Antibody Fv substitutions at a site on a DUF4304 domain-containing protein

The site on this Bacteroidota DUF4304 domain-containing protein poses a mixed chemical problem. Its largely helical surface sets nonpolar side chains among charged and polar ones, so a binder must cover the former without leaving the latter buried and unpaired. All structures and binding outcomes here are computational predictions, not measurements.

Target: MDLTFEKRWRNLLKRMEQRFEAPVDLNGLVFLVGVQELGQHARAFKKDEKVNLMHIGICVLLLPYGYYRELGRDADGWPHFERDRELPPLTGKEQERLMKEALLDYFER

Starting Fv: VH: QVQLVQSGAEVKKPGSSVKVSCKASGYFFNQLDAHWVRQAPGQGLEWMGEILFFDGDADYNQRFKGRVTITADESTSTAYMELSSLRSEDTAVYYCARPHVDLPTALHIWGQGTLVTVSS VL: DIVMTQTPLSLSVTPGQPASISCRSSQSLVNSNGKNLLHWYLQKPGQSPQLLIYEASNRASGVPDRFSGSGSGTDFTLKISRVEAEDVGVYYCMQSLDGPLTFGQGTKLEIK

Predicted complex (target, then binder):
């Protein structure tokens, strides 16, 4: 067990829970990455937009790992991505670790 | 390999309810929505509704309004569909389906189906 | 609701010959990004549906290149260049542009 990793993760969650004044989990942070990358003013999102924001968050988080590349933005300002490399056959626990590492990298700088 | 594993077949009496589960195995991206589709014997496919795991936001086909409830448990990667006030015409195979992370507009991954038989 | 109409409803094909299935929607399936949100599924006997073609013309992973999709707006076509015995089953088109999601009636493909 990497105790330093788990402490960084819990500190990130705590910081984001204070910022949002609500509980936040891994998927909530992925969603936030999508919203940040869209860069629009604060607003309510429709269900299809929330699905797109989750996808954007995943793609952005996995860019530094080489899994996705940017295709640019459409006329409405939404970024688009293409998968550049096969995702490895990870267990659910390994995928969770990968996404936590990507989120720490994203939010720590 | 990504798999959707559904709960087993059920035999129900008219007027009762059924709850079918659908668990993602080997599938991390729980932020995607889950859909329920049914197929009566010898019939086509009928969309029942969907739920977004992220916030529990659900939409239903009006044909089932008031009888269907779709829920999700993000911590277990499991979606549920409950159909109440069962009738014989509700006898069908019930499928869950989910998009792949790269194909958010299509139902890429399907469960094995759950036969629900409603008989007197 | 967007109505999806498939023709023919039944198709009997000699192995090695081509097959073609039409799908029409009651309204355009083009989204704001210019994509046709029309998808094709095959349900083999005793199996769950499987995705063949997404967004009108893109083959899903693992789908043989003898399957192709074309069309735009309201008119779409699935083609099988050379039908094989394993292609038997029921083919469905589905739209994902607007809720409720709706399927065509299905086209049953059989081997002569």
């Amino acid at each position: 067990m990497d105790l330093t990793f788990e402490k960084r993760w819990r500190n990130l969650l705590k910081r984001m829970e204070q910022r949002f004044e609500a509980p936040v989990d891994l998927n909530g942070l992925v969603f936030l990455v999508g919203v940040q990358e869209l860069g629009q003013h604060a607003r309510a999102f429709k269900k299809d937009e929330k699905v797109n924001l989750m996808h954007i968050g995943i793609c952005v988080l996995l860019l530094p790992y080489g899994y996705y590349r940017e295709l640019g933005r459409d006329a409405d300002g939404w970024p688009h991505f293409e998968r550049d490399r096969e995702l490895p056959p990870l267990t659910g626990k390994e995928q969770e670790r990968l996404m936590k590492e990507a989120l720490l990298d994203y939010f720590e700088r | 390999q990504v798999q959707l594993v559904q709960s087993g077949a059920e035999v129900k009496k008219p007027g009762s309810s059924v709850k079918v589960s659908c668990k993602a195995s080997g599938y991390f991206f729980n932020q995607l929505d889950a859909h329920w589709v049914r197929q009566a014997p010898g019939q086509g496919l009928e969309w029942m509704g969907e739920i977004l795991f992220f916030d529990g936001d659900a939409d239903y086909n009006q044909r089932f309004k008031g009888r269907v409830t779709i829920t999700a448990d993000e911590s277990t990667s499991t979606a549920y569909m409950e159909l109440s006030s069962l009738r014989s015409e509700d006898t069908a195979v019930y499928y869950c389906a989910r998009p792949h992370v790269d194909l958010p507009t299509a139902l890429h991954i399907w469960g094995q189906g759950t036969l629900v038989t409603v008989s007197s | 609701d967007i109505v999806m109409t498939q023709t023919p409803l039944s198709l009997s094909v000699t192995p090695g010959q081509p097959a073609s299935i039409s799908c029409r929607s009651s309204q355009s399936l083009v989204n704001s990004n210019g994509k046709n949100l029309l998808h094709w599924y095959l349900q083999k006997p005793g199996q769950s549906p499987q995705l063949l073609i997404y967004e009108a013309s893109n083959r899903a992973s693992g789908v043989p290149d003898r399957f192709s999709g074309s069309g735009s707006g309201t008119d779409f076509t699935l083609k099988i260049s050379r039908v094989e015995a394993e292609d038997v089953g029921v083919y469905y088109c589905m739209q994902s542009l607007d809720g409720p999601l709706t399927f065509g009636q299905g086209t049953k493909l059989e081997i002569k």

Binder residues carry HC (heavy chain) or LC (light chain), and unprefixed residues belong to the target. Numbering is sequential along each chain. Each step modifies the running best, initially the starting Fv, and is compared with it.

1. HC F29->W enlarges a CDR-H1 ring resting on M99, and HC P104->L replaces a CDR-H3 proline that grazes V51. Predicted binding is stronger, and both are carried forward. The tryptophan reaches I58, L87 and Q95 as well as M99, while the leucine lies against V51 and H55. Greater nonpolar burial at either position probably explains the gain.

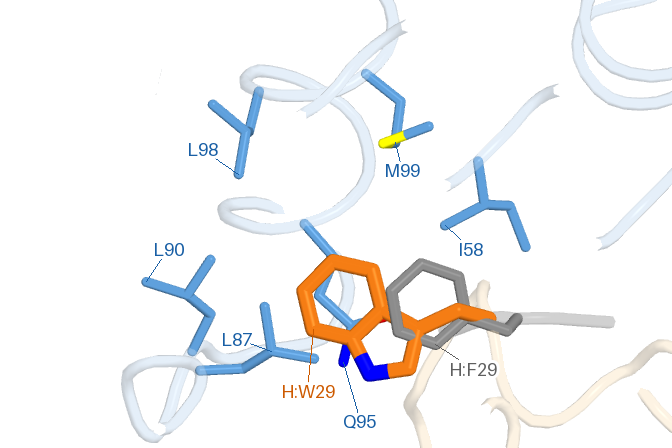
HC F29->W with I58, L87, Q95 and M99; close-ups show the old side chain gray, the new one orange and target residues blue. Only one of the repeated predictions is pictured each time, with dashes for its possible hydrogen bonds; the discussion ignores those that don't recur across predictions.

2. HC F54->I changes a CDR-H2 contact with N27, F31 and M54. It comes with HC A58->T, at the fringe of K47, and HC P99->V, which has no stable contact. The variant is superior by the score and becomes the running best. The isoleucine keeps the same partners, the threonine forms a backbone hydrogen bond with K47, and the valine remains unengaged. HC L32 gains V51 and HC L104 gains N52, suggesting that the loops settle closer.

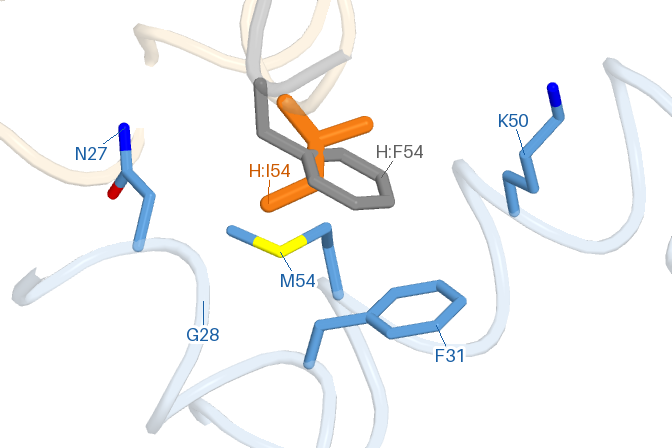
HC F54->I beside target N27, F31 and M54.

3. HC F28->T removes a CDR-H1 ring that touches L26, N27, Q95 and M99, at a position with a backbone hydrogen bond to Q95. LC L101->Y alters a noncontacting CDR-L3 residue. The pair is predicted to be very damaging and is dropped. The threonine only brushes Q95, the tyrosine finds no partner, and HC I54 loses N27. Lost aromatic packing plausibly outweighs a new salt bridge from HC E50 to K47.

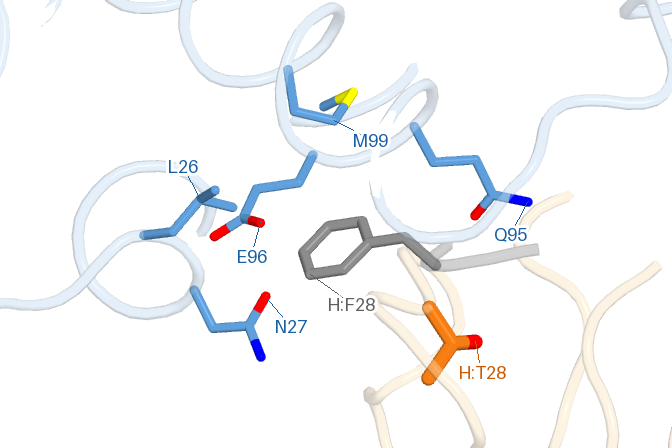
HC F28->T near target L26, N27, Q95 and M99.

4. HC L52->D replaces a CDR-H2 leucine lying against K47, K50 and V51, and HC H100->E a histidine that skims R83. Predicted binding is much weaker, and neither is kept. The complex cannot be modelled reliably. Although acids might seem suited to these basic neighbors, the leucine may be needed to cover V51 and the lysines' hydrocarbon stems.

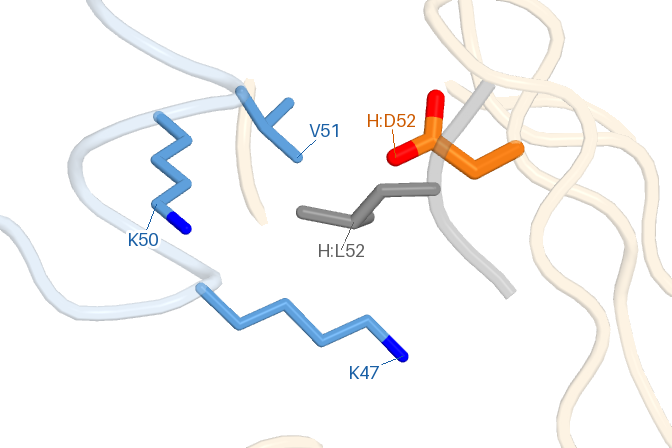
HC L52->D with target K47, K50 and V51.

5. This step combines HC Y27->L, HC W29->Q and HC V101->E. The tyrosine touches Q95; the tryptophan spans I58, L87, Q95, L98 and M99; the valine meets I58 and has a backbone hydrogen bond to H55. The result is far inferior by the score and is discarded. The leucine contacts L87 and Q95 and the glutamate pairs with R83, but the glutamine scarcely reaches Q95. The added salt bridge probably cannot repay the lost nonpolar packing.

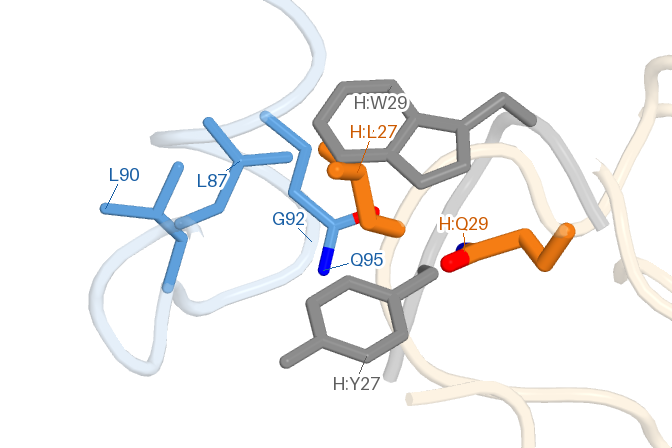
HC W29->Q and HC Y27->L near target L87 and Q95, with the old binder laid onto the new pose.

6. HC W29->F, HC I54->F and HC L104->P restore starting residues at positions touching the L87/M99 patch, N27/F31/M54 and V51/N52/H55, respectively. The reversal is predicted to weaken binding and is not adopted. HC F29 lacks the L98 contact and the proline retains only H55, although HC F54 adds K50. Reduced coverage is the likely cause, consistent with step 1.

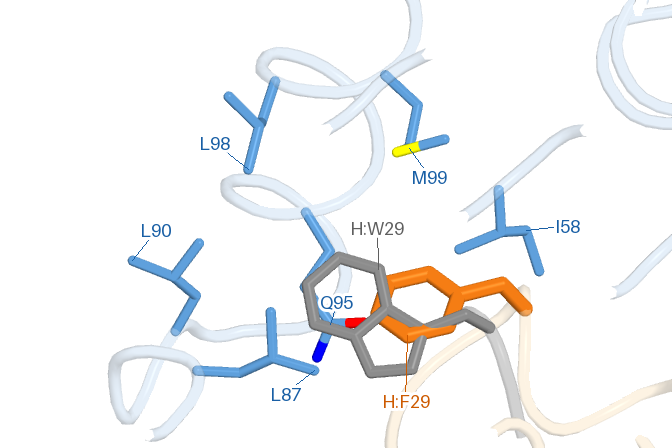
HC W29->F among target I58, L87, L98 and M99.

7. HC F28->W enlarges the ring lying on L26, N27, Q95 and M99, HC D55->Y replaces a salt-bridge partner of K50, and HC D59->W changes a contact with K47. Predicted binding is much weaker, so the running best stands. HC W28 keeps only Q95 and M99, the tyrosine meets F31, and HC W59 stays on K47. The lost charge pair and reduced packing around N27 may both contribute.

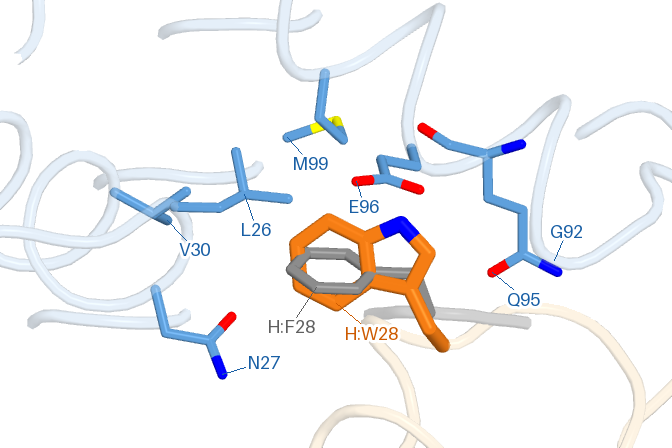
HC F28->W beside target L26, N27, Q95 and M99.

8. HC F28->D and HC W29->F alter the adjacent aromatics covering Q95 and M99, while HC N30->D changes a residue without a steady partner. The set is predicted to be severely damaging and is rejected. No dependable binding geometry emerges. Since phenylalanine at HC 29 supports a complex in other designs, suspicion falls more on the added charges and the missing HC 28 ring.

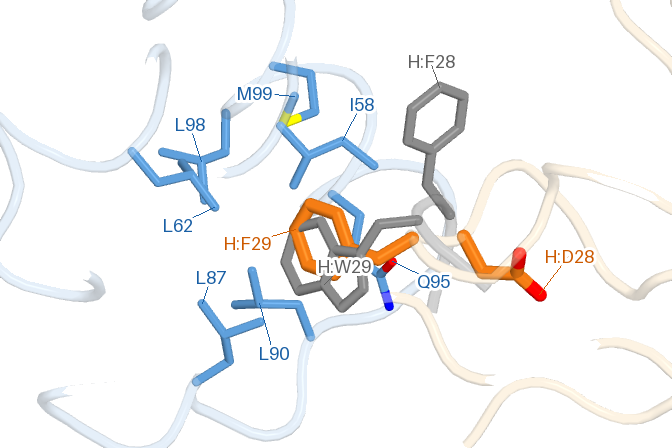
HC W29->F and HC F28->D with target I58, L87, Q95 and M99.

9. HC F28->S and HC I54->N put polar groups where nonpolar ones touch Q95/M99 and F31/M54, and HC D59->W again changes a K47 contact. By the score this variant is far inferior, and it is set aside. Its placement is too uncertain to assign contacts. Stripping nonpolar surface from separate loops at once is a reasonable explanation.

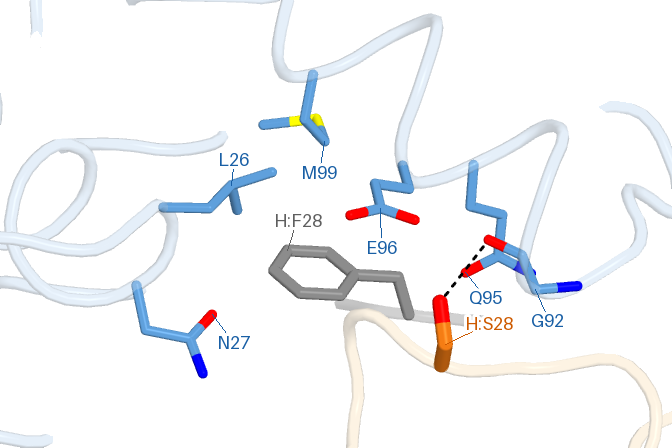
HC F28->S near target N27, Q95 and M99.

10. HC F28->N, at the Q95/M99 contact, accompanies HC V101->F, beside H55 and I58, and HC D102->F, which removes an aspartate bonded to Y68 and salt-bridged to R83. These substitutions are predicted to weaken binding greatly and are not retained. The binder shifts: HC F102 lies among I58, L62, L87, Q95 and M99, HC F101 touches I58, and the asparagine is disengaged. The new packing apparently cannot replace the original ring and charge pair.

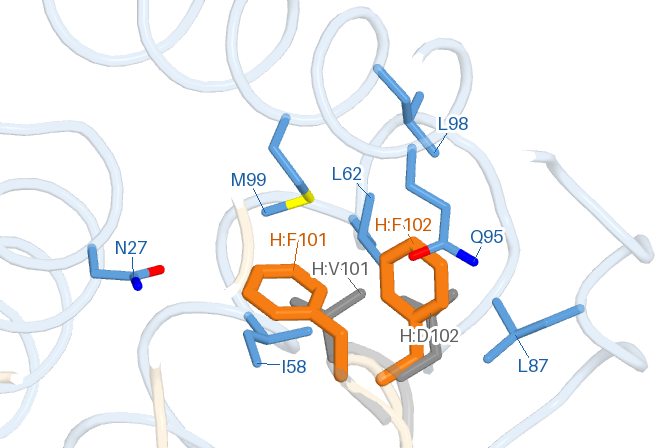
HC D102->F and HC V101->F near target I58, L62 and L87, with the old binder laid onto the new pose.

11. HC Q31->N shortens a residue that grazes N27, while HC D33->N and HC T105->S change residues with no lasting contact. The combination is predicted to be advantageous and is carried forward. HC N33 lightly touches V51, and the other two have no steady partner. The contacts do not explain the gain.

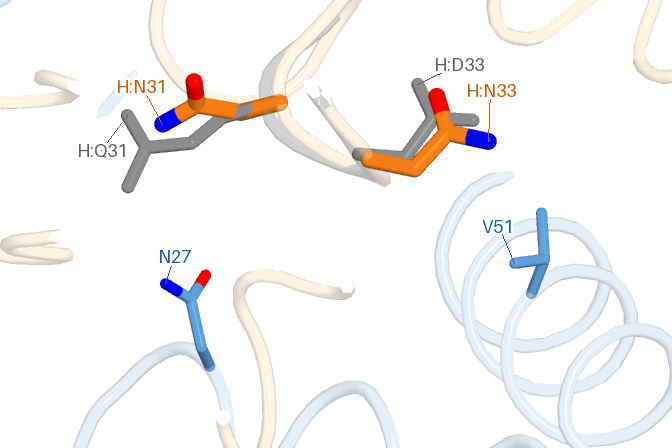
HC Q31->N and HC D33->N with target N27 and V51.

12. HC F28->I replaces the ring on Q95 and M99, HC E50->W a glutamate against K47, and HC T58->E the threonine with a backbone hydrogen bond to K47. Predicted binding is weaker, and the running best is unchanged. The tryptophan covers K47 and V51, but the isoleucine only skims Q95 and the new glutamate only skims K47. These losses probably exceed the packing gained.

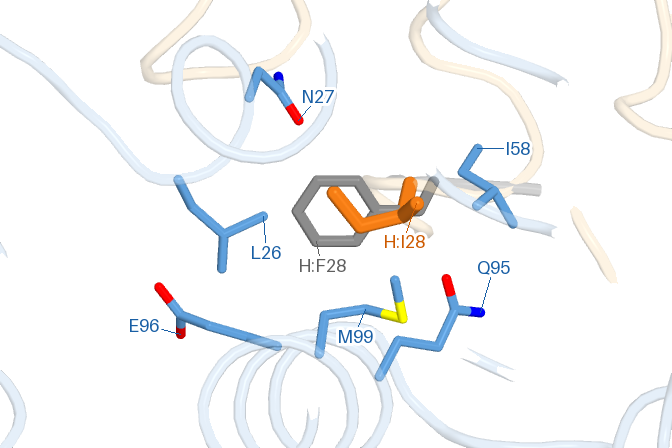
HC F28->I beside target Q95 and M99.

13. HC I54->T alters the contact with N27, F31 and M54, HC H100->A trims a marginal neighbor of R83, and HC D102->G deletes the side chain engaging Y68 and R83. The design is markedly inferior by the score and is dropped. No trustworthy complex is obtained. Loss of the salt bridge is a plausible cause, though reduced packing or a looser CDR-H3 could contribute.

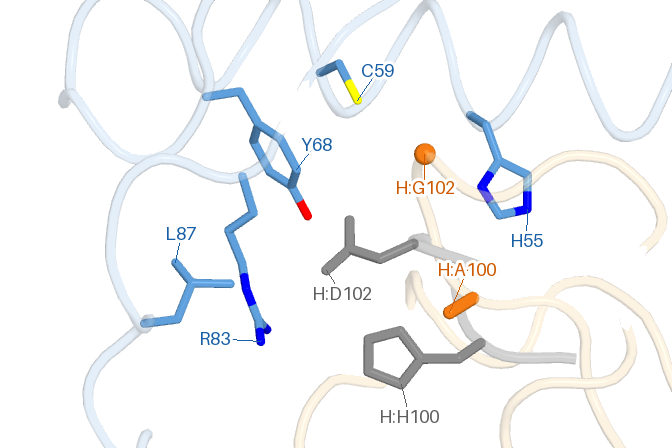
HC D102->G and HC H100->A near target Y68 and R83.

14. HC G26->Q adds a side chain at the edge of Q95, HC W29->Y changes the ring on L87 and Q95, and HC L52->W enlarges the residue against K47, K50 and V51. Together they are predicted to be highly damaging, and none is kept. The binding mode is unresolved, so crowding at HC 52 and a disturbed CDR-H1 remain conjectures.

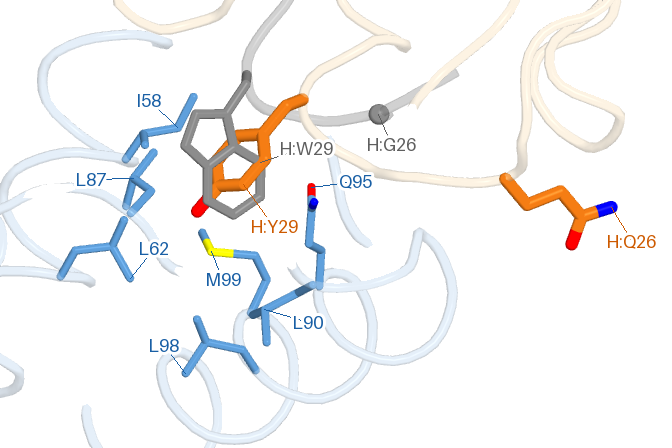
HC W29->Y and HC G26->Q with target L87, Q95 and M99.

15. HC L32->R and HC L52->Y replace leucines that both touch V51, the first also meeting M54 and the second K47 and K50. Much weaker predicted binding rules the pair out. The arginine hardly reaches V51. The tyrosine keeps K47 and V51, but HC D57 loses its K50 salt bridge and HC T58 its K47 hydrogen bond. Added bulk may displace CDR-H2, and arginine probably suits the nonpolar patch poorly.

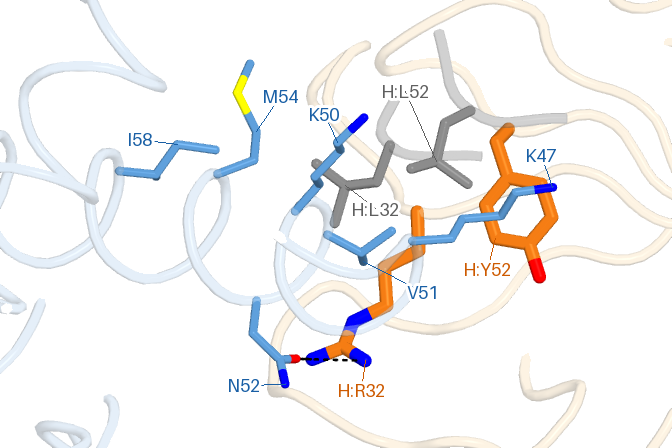
HC L52->Y and HC L32->R around target K47, K50, V51 and M54.

16. HC F28->P removes the ring on Q95 and M99, HC T58->V changes the residue hydrogen-bonded to K47, and HC D102->E lengthens the partner of Y68 and R83. The step is predicted to weaken binding sharply and is not adopted. The glutamate preserves the hydrogen bond and salt bridge, whereas the proline loses steady contact and the valine only brushes K47. The latter two therefore seem the likelier causes.

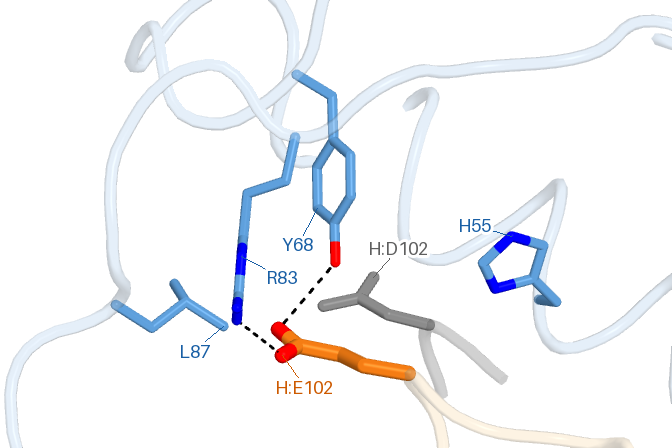
HC D102->E beside target Y68 and R83.

The overall best is the design from step 11, carrying HC F29->W, HC Q31->N, HC D33->N, HC F54->I, HC A58->T, HC P99->V, HC P104->L and HC T105->S. It is far superior to the start by the score, and its interface is modelled with moderate confidence.

Final Fv: VH: QVQLVQSGAEVKKPGSSVKVSCKASGYFWNNLNAHWVRQAPGQGLEWMGEILFIDGDTDYNQRFKGRVTITADESTSTAYMELSSLRSEDTAVYYCARVHVDLLSALHIWGQGTLVTVSS VL: DIVMTQTPLSLSVTPGQPASISCRSSQSLVNSNGKNLLHWYLQKPGQSPQLLIYEASNRASGVPDRFSGSGSGTDFTLKISRVEAEDVGVYYCMQSLDGPLTFGQGTKLEIK

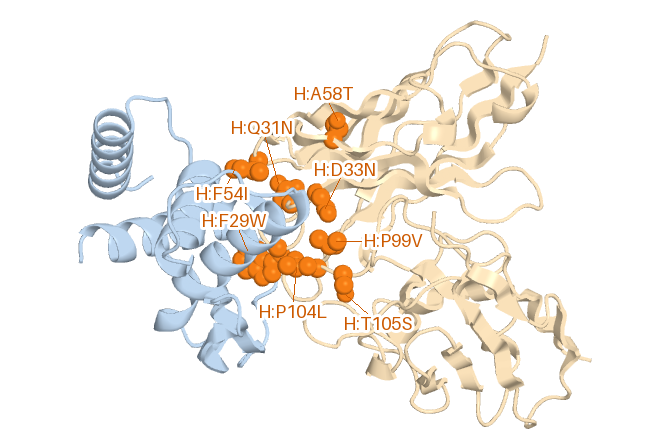
The final complex, with the target pale blue, the binder pale orange and side chains that differ from the start as orange spheres.

The predictions favor a heavy-chain interface that combines fitted nonpolar packing with well-placed acids. Because no substitution is tested alone, individual preferences are inferences. The favored residues are phenylalanine at HC 28 and tryptophan at HC 29 over L87, Q95 and M99; leucines at HC 32, 52 and 104 around V51; isoleucine at HC 54 against F31 and M54; and valine at HC 101 on I58. Aspartates at HC 55 and 57 serve the K47/K50 pair, HC T58 adds a backbone hydrogen bond to K47, and HC D102 engages Y68 and R83. The predictions disfavor replacing HC F28, putting polar or charged groups at the nonpolar positions, enlarging HC 52 to an aromatic, and trading salt bridges for extra hydrophobic bulk.